A tryptophan on a helix of the target, a bacterial BON domain-containing protein, stood out in the site addressed by this antibody Fv. The site also included a nonpolar methionine and proline in a loop and a run of acidic residues.

Target sequence: MANELDRPMVYQIRVEGHLGPKWTDWFGGMTVTLEDDGETLLTGPVVDQAALHGLLRKVRDLGMPLISAVRVNPPRRTPPTPKSKLREEKER

Starting Fv: VH: QVQLVQSGAEVKKPGASVKVSCKAFGYTFTHFFIHWVRQAPGQGLEWVGWIAPLRGITRYAQKFQGRVTMTRDTSISTAYMELSRLRSDDTAVYYCARPDPDPSLGSLVYWGQGTMVTVSS VL: DIQMTQSPSSVSASVGDRVTIACQASQSDLSYLNWYQQRPGKAPQLLIYKASNLQSGVPSRFSGSGSGTDFTLTINSLQPEDFATYYCQQYLRSYSTFGGGTKLEIK

Folding the sequences together gives this model.
């Protein structure tokens, strides 16, 4: 928990349609994933709400339908819990 | 190779509706939008709208709001445009077109052969 | 009320000439402006995207320029196959509008 308080919030922004490779730099800092079903997923750290609104403005200006914009927890090691039979001292 | 094949010519009376189909080949249909553009005889190009096939999200030019409906059937990779309450000035060739996402979603690289719709009394 | 004004509506020119076609937006920034060529009886073909970028397979005698509301298509050293109608197109925020067209005729 303490380590996660220092991390920027990770967002997943989902839009309909695939982006061409020339558009990945437009969303700098974001990982662009082309989903087999026909969506594009933009995943990455977003430092504040102003940065989030900037990304959403780029989606609007590009003309792609916004499907969702959600904050997600970054991947982490499974922390030990007081109720677990195994105590794992993991940090990541 | 990408190819868009449209349904055949239609003759309609004023007040009727027409539904034009556009079957896509050579790419994954749900990955790219389909735009519709019309051209009256001797006239310029006029954008009607687009459909995003995965979820069926649409955008229509203001002129056609309330009269046009764009749909698709993803199982047969086919887009449709239906125009209702037809008037004589709806007489036109109707094209479907697919953008290339790499310059922009509005850069229409692949075009169907066109479907002539004639509205006459 | 946003419109694309394209001028001239027609041009007569000879093979080898330089031709310039203009496109103006009434009220908005059209940095996503595209140019198309349409030969009689054929579907349009993309020439220029994003004002100045040449589409793959388009000859280098075609060029586009401009920004804001004022855009230009230039054809250097006109060839017989260039006699066609040319359209500009704006695409912004999910909506598109075509210009009225410029018919390029052989003199």
């Amino acid at each position: 928990m303490a380590n996660e308080l220092d991390r920027p919030m990770v967002y997943q922004i989902r839009v309909e349609g695939h982006l061409g490779p020339k558009w990945t730099d437009w969303f700098g800092g974001m990982t662009v994933t082309l989903e087999d079903d026909g969506e594009t997923l933009l995943t990455g750290p977003v430092v504040d709400q102003a940065a989030l609104h900037g990304l959403l403005r780029k989606v609007r200006d590009l003309g792609m339908p916004l499907i969702s914009a959600v904050r997600v927890n970054p991947p982490r090691r499974t922390p030990p819990t007081p109720k677990s039979k195994l105590r794992e001292e993991k940090e990541r | 190779q990408v190819q868009l094949v449209q349904s055949g010519a239609e003759v309609k009376k004023p007040g009727a509706s027409v539904k034009v189909s556009c079957k896509a080949f050579g790419y994954t249909f749900t990955h790219f939008f389909i735009h519709w553009v019309r051209q009256a005889p001797g006239q310029g190009l006029e954008w009607v709208g687009w459909i995003a096939p995965l979820r069926g999200i649409t955008r229509y030019a203001q002129k056609f709001q309330g009269r046009v409906t764009m749909t698709r059937d993803t199982s047969i990779s086919t887009a449709y445009m239906e125009l209702s309450r037809l008037r004589s000035d709806d007489t036109a060739v109707y094209y479907c077109a697919r953008p290339d996402p790499d310059p922009s979603l509005g850069s229409l690289v692949y075009w169907g052969q066109g479907t002539m719709v004639t509205v006459s009394s | 009320d946003i419109q694309m004004t394209q001028s001239p509506s027609s041009v007569s020119a000879s093979v080898g000439d330089r031709v310039t076609i203009a496109c103006q937006a009434s009220q908005s920034d059209l940095s996503y402006l595209n140019w198309y060529q349409q030969r009689p009886g054929k579907a349009p073909q993309l020439l220029i995207y994003k004002a100045s970028n040449l589409q793959s397979g388009v000859p280098s005698r075609f060029s586009g320029s401009g920004s804001g509301t004022d855009f230009t298509l230039t054809i250097n050293s006109l060839q017989p196959e260039d006699f066609a109608t040319y359209y500009c197109q704006q695409y912004l925020r999910s909506y598109s509008t075509f210009g009225g067209g410029t018919k390029l005729e052989i003199k």

All structures and outcomes here were computed rather than measured, so each change in binding is a model's judgement of that variant's interface. HC and LC mark the binder's heavy and light chains, numbered sequentially along each chain.

At the start, HC F33, W50 and I57 gathered around target P65, and HC L54 and R55 met target E16 and E39. HC H31 lay against target H18, the third HC loop reached target K22, W23 and M64, and LC R93 paired with target D61. This design was the first running best.

Carrying HC H31R with LC Y91F/R93K, the binder was predicted to be no different from the running best. HC R31 kept the histidine's backbone hydrogen bonds and added a salt bridge to target D36. LC K93 lost the salt bridge to target D61 while staying near the like charge of target R60, and LC F91 only grazed the target, as the tyrosine had. A gain and a loss may have cancelled, or neither mattered much. The mutations were not kept.

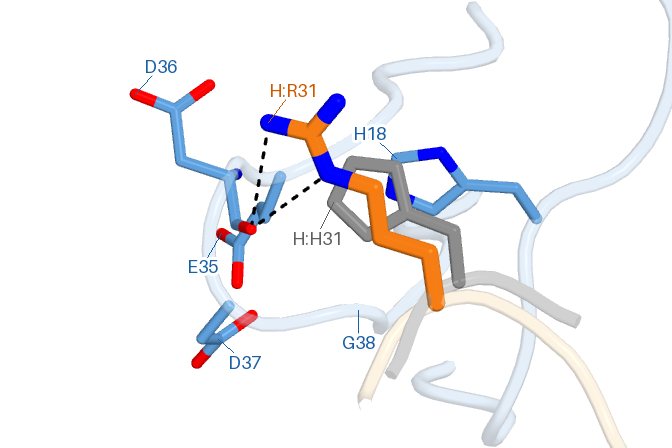
HC H31R beside target H18, D36 and G38, with the old side chain gray, the new one orange and target residues blue. The close-ups each come from a single predicted structure, whose polar contacts are dashed; a bond that most other predictions lack is treated as absent in the text.

Modelled engagement of the target by the HC F33S variant waned sharply. The phenylalanine had rested against target E16 and P65, and with serine the model could not place the binder reliably. Aromatic rings stack well on proline, and a small hydroxyl side chain probably left that surface uncovered.

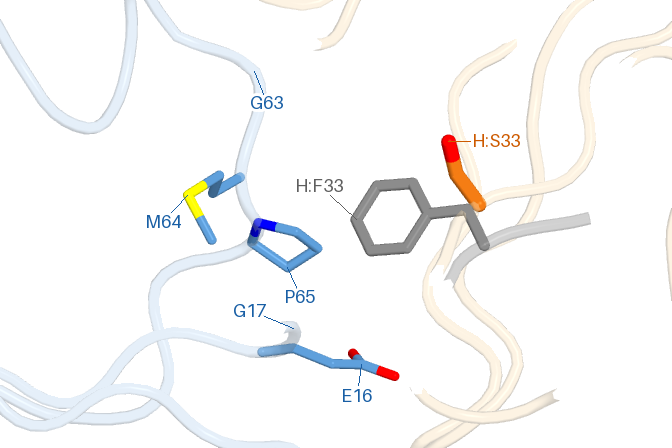
HC F33S with target E16, M64 and P65.

The HC H31T/F33L/R55V variant showed greatly reduced predicted binding. The original residues had supplied, respectively, packing on target H18, a ring against target P65 and a salt bridge to target E39. No dependable pose emerged to show what replaced them. Losing the ring again was a plausible cause, but this candidate could not separate the three mutations.

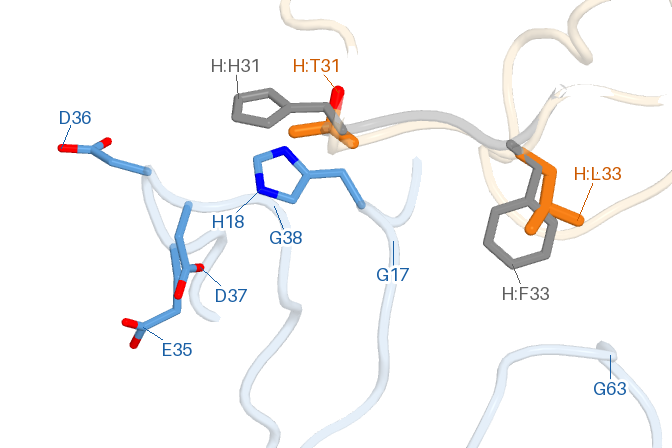
HC H31T/F33L laid onto the earlier design's pose, near target G17, H18, D36 and G63.

Under HC F33N, predicted affinity went down steeply, and the binding mode was again uncertain. Asparagine is larger than serine, but its polar amide offers little to the hydrocarbon ring of target P65. Together, the substitutions here suggested a need for a broad nonpolar face, and the starting design remained the running best.

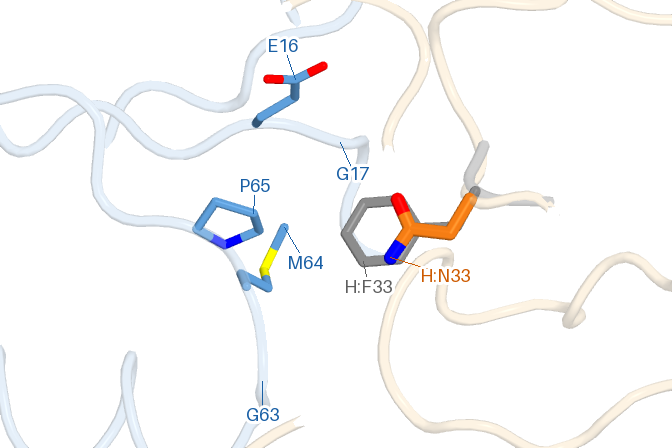
HC F33N laid onto the earlier design's pose, near target E16, M64 and P65.

With HC L105P, computed binding came out stronger than for the running best. The leucine had touched target M64, whereas the proline lay against both target L62 and M64. Elsewhere, HC F33 gained contact with target M64, and HC P101 with target H18. Proline is nonpolar and restricts the backbone, so it may have held the loop in a shape suited to this hydrophobic patch. The mutation was carried forward.

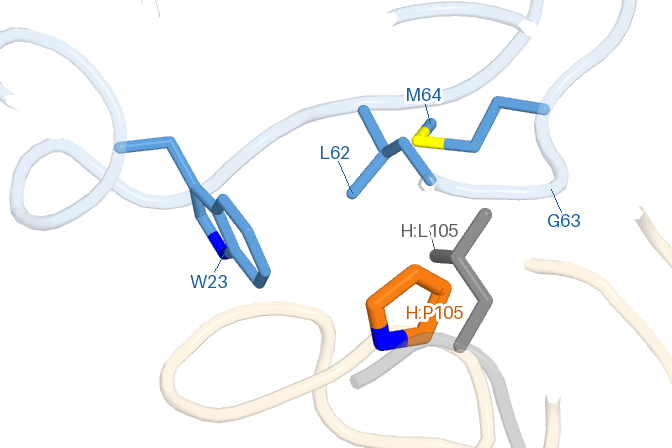
HC L105P among target W23, L62 and M64.

With HC D102T and LC L92Y/R93D in place, the binder was predicted to fall far short of the running best. HC D102 had lain along target G20, P21 and K22, hydrogen bonding to the K22 backbone, while LC L92 and R93 had both engaged target D61. The variant gave no trustworthy pose. Aspartate often suits the exposed backbone at the start of a helix, so its loss may have mattered, but no mutation was isolated and none was kept.

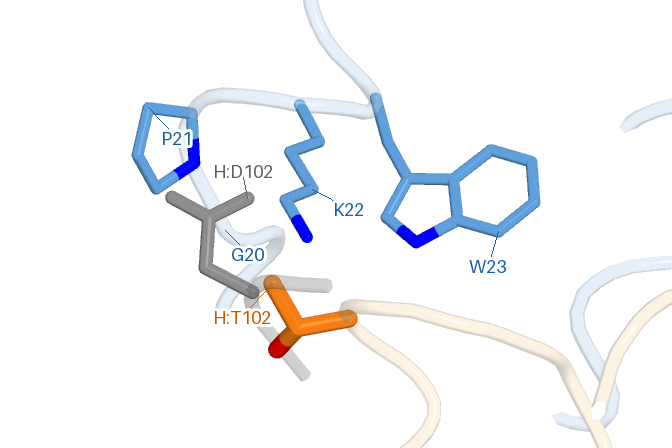
HC D102T beside target G20, P21, K22 and W23.

Carrying LC Y91L, the binder was expected to bind about as well as the running best. In this background the tyrosine had touched target G63 and hydrogen bonded to its backbone. Leucine made no lasting contact, and LC R93 lost its salt bridge and backbone bond to target D61, though HC P101 picked up target G20. The lost contacts seemed dispensable, but with no advantage from the change, tyrosine stayed.

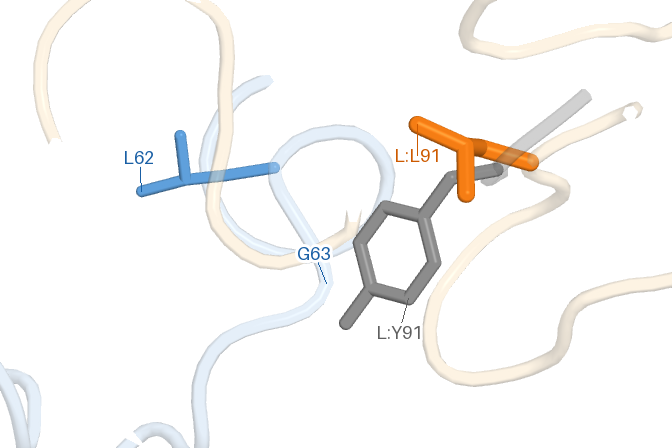
LC Y91L near target L62 and G63.

Predicted engagement of the target by the LC S94G variant intensified. The contacts did not explain this: serine had pressed against target G63, glycine only brushed it, and the third HC loop lost interactions with target H18, K22 and M64. Glycine may have allowed a more comfortable backbone turn close to the target. This candidate became the running best.

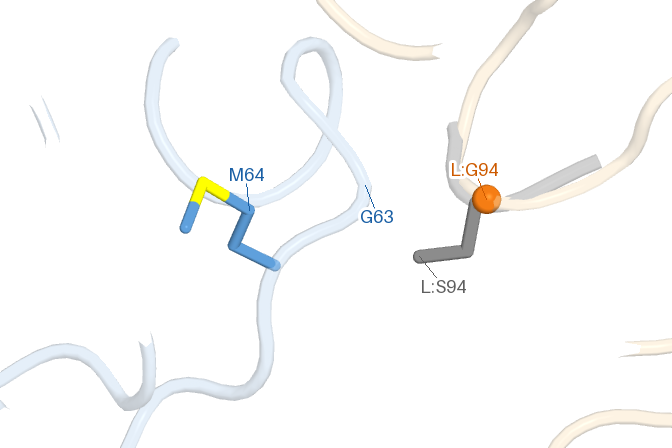
LC S94G near target G63 and M64.

The variant combining HC P103S/S104G with LC Y32L showed improved binding in the model. LC Y32 had only skimmed target W23, W26, D61 and L62, whereas leucine settled against both tryptophans and L62. The two HC positions, previously without steady contact, now lightly touched target W23. HC P101 also gained a backbone hydrogen bond to target G20, and HC P105 traded target W23 for M64. A branched nonpolar side chain and a more flexible loop may both have helped the fit, though their shares were not separated. All three mutations were carried forward.

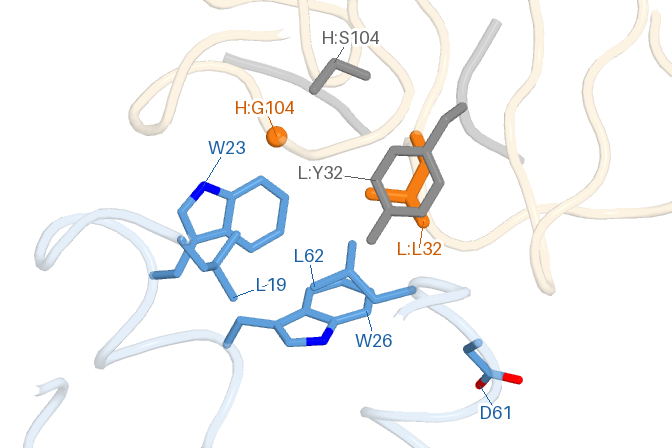
LC Y32L and HC S104G with target L19, W23, W26 and L62.

Under HC F32D, computed affinity went down. The phenylalanine had leaned on target H18, while aspartate hydrogen bonded to target W23 in a shifted pose. HC H31 moved from target H18 to G20 and L34, and HC T30 lost its bond to the backbone of target D37. The new polar contact apparently did not repay the displacement of this loop, and phenylalanine was retained.

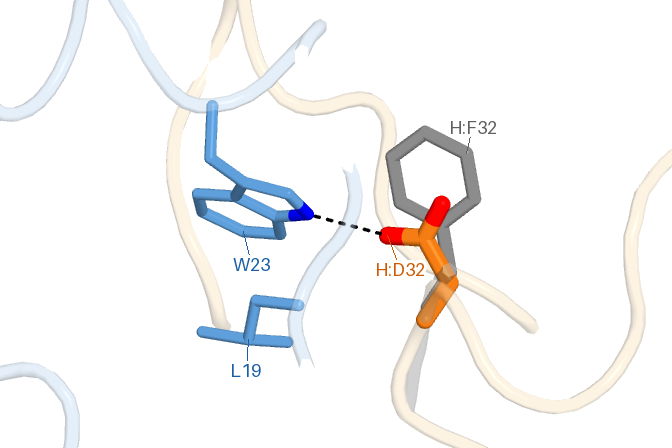
HC F32D near target L19 and W23, with the old binder laid onto the new pose.

With LC G94R, predicted binding came out weaker than for the running best. Arginine made fuller contact with target G63 than glycine had, and LC Y91 regained its hydrogen bond there, so lost contacts were not the explanation. Since glycine also outranked serine, this position probably benefited from backbone freedom or from having no side chain to accommodate. Glycine stayed.

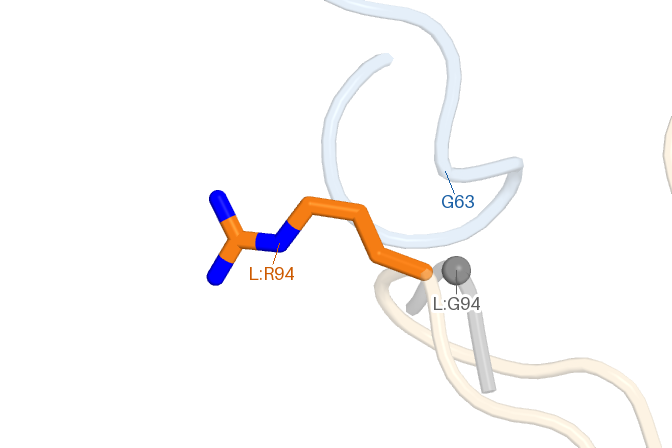
LC G94R beside target G63.

With HC H31R alone in place, the binder appeared in the model to match the running best. Arginine again formed a salt bridge to target D36 and preserved the backbone bonds, but gave up the histidine's additional hydrogen bond to target H18. A surface charge pair competes with water, which may be why it added little. Histidine was kept.

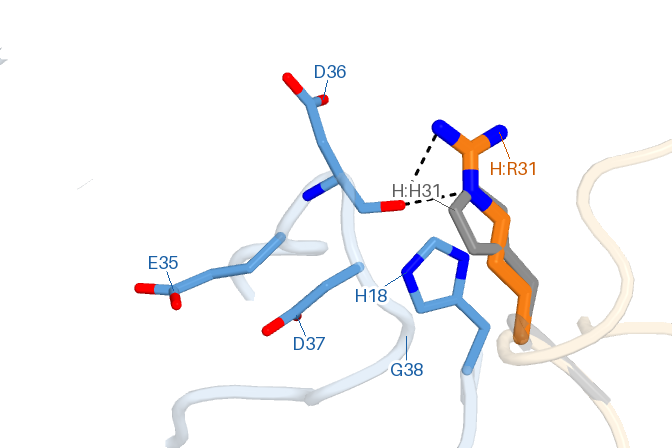
HC H31R with target H18, D36 and G38.

Carrying LC R93G, the binder was predicted to be neither stronger nor weaker than the running best. Removing the side chain ended both the salt bridge to target D61 and the close approach to the positive target R60, while the backbone bond to D61 survived. Attraction and repulsion may have been roughly balanced. The mutation was not adopted.

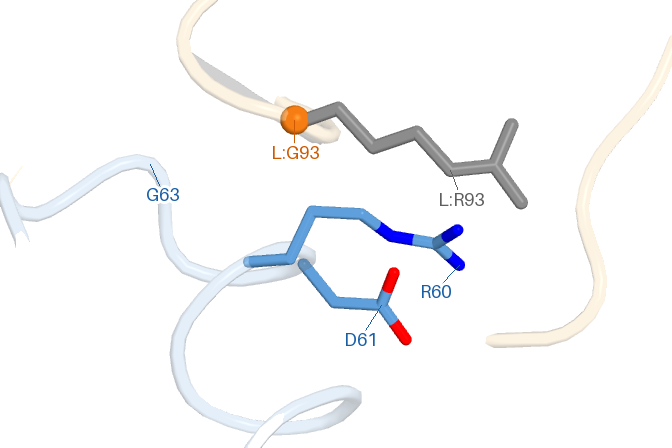
LC R93G near target R60, D61 and G63.

Computed engagement of the target by the LC R93E variant persisted essentially unchanged. Glutamate reversed the arginine's arrangement, pairing with target R60 and sitting near the like charge of target D61, with the same backbone bond. These adjacent opposite charges seemed to give neither sign an advantage, and arginine remained.

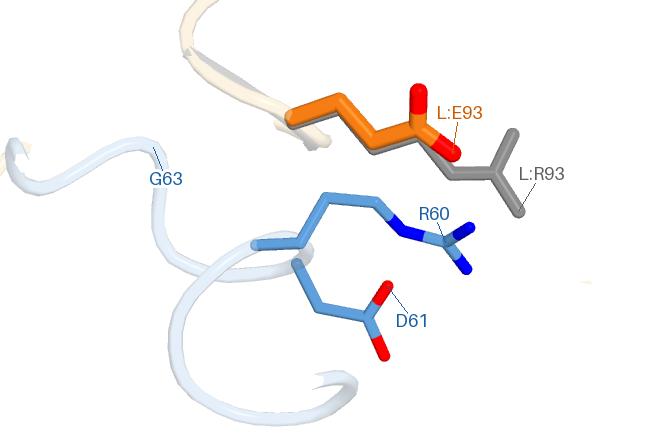
LC R93E near target R60, D61 and G63.

The HC I57F variant showed about the same predicted binding. Phenylalanine kept the isoleucine's contact with target P65 and also reached target E16. Either nonpolar side chain appeared sufficient to flank the proline, and the running best stood.

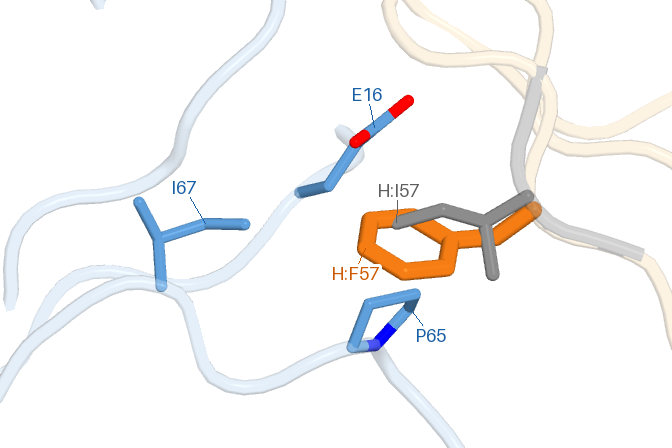
HC I57F with target E16, P65 and I67.

Under LC L92F, modelled affinity held steady. Leucine and phenylalanine each rested against target D61, and the larger ring found no new partner. An aspartate offers little nonpolar surface, which may explain why extra bulk went unrewarded. Leucine was retained.

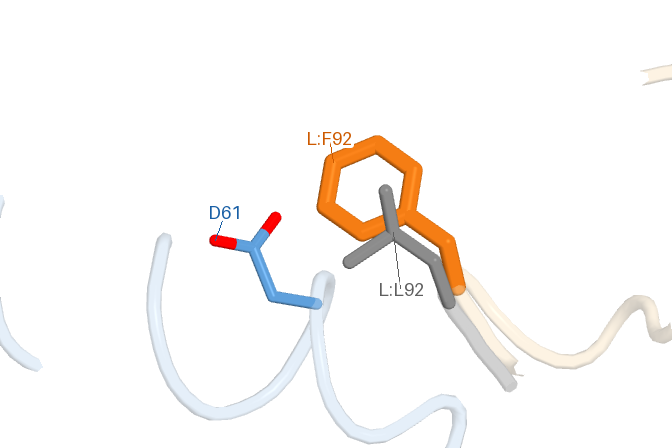
LC L92F beside target D61.

The best design overall carried HC P103S/S104G/L105P and LC Y32L/S94G. It was predicted to bind far better than the start, with a confidently modelled interface.

Final Fv: VH: QVQLVQSGAEVKKPGASVKVSCKAFGYTFTHFFIHWVRQAPGQGLEWVGWIAPLRGITRYAQKFQGRVTMTRDTSISTAYMELSRLRSDDTAVYYCARPDPDSGPGSLVYWGQGTMVTVSS VL: DIQMTQSPSSVSASVGDRVTIACQASQSDLSLLNWYQQRPGKAPQLLIYKASNLQSGVPSRFSGSGSGTDFTLTINSLQPEDFATYYCQQYLRGYSTFGGGTKLEIK

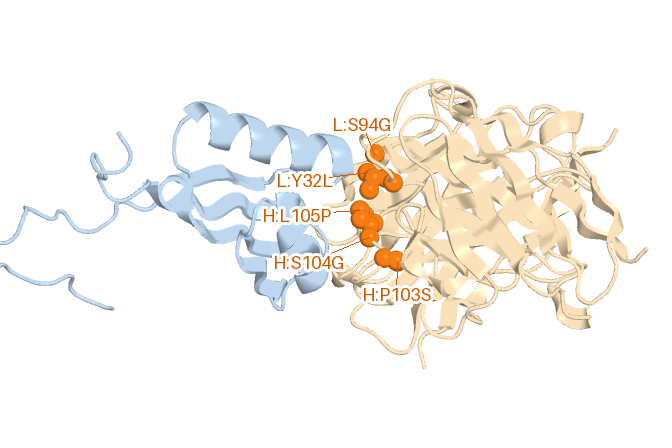
The whole final complex, with the target pale blue, the binder pale orange and side chains that differ from the start as orange spheres.

The predictions favored close nonpolar cover of two parts of this target. Around target M64 and P65, that meant an aromatic ring at HC 33, accompanied by HC W50 and either isoleucine or phenylalanine at HC 57. Around target W23, W26 and L62, it meant proline at HC 105 and, as a set, leucine at LC 32 with small residues at HC 103 and 104. Glycine was preferred at LC 94, facing target G63, and phenylalanine at HC 32, against target H18.

The favored design also held backbone hydrogen bonds through HC 31, HC 101 and LC 93. It retained HC R55 against target E16 and E39, and HC D102 beside target K22, although these two were changed only in combinations and their individual worth remained uncertain. The predictions argued against small polar residues at HC 33, aspartate at HC 32 and serine or arginine at LC 94. They offered no clear reward for a salt bridge from HC 31, a different charge at LC 93 or a larger side chain at HC 57 or LC 92.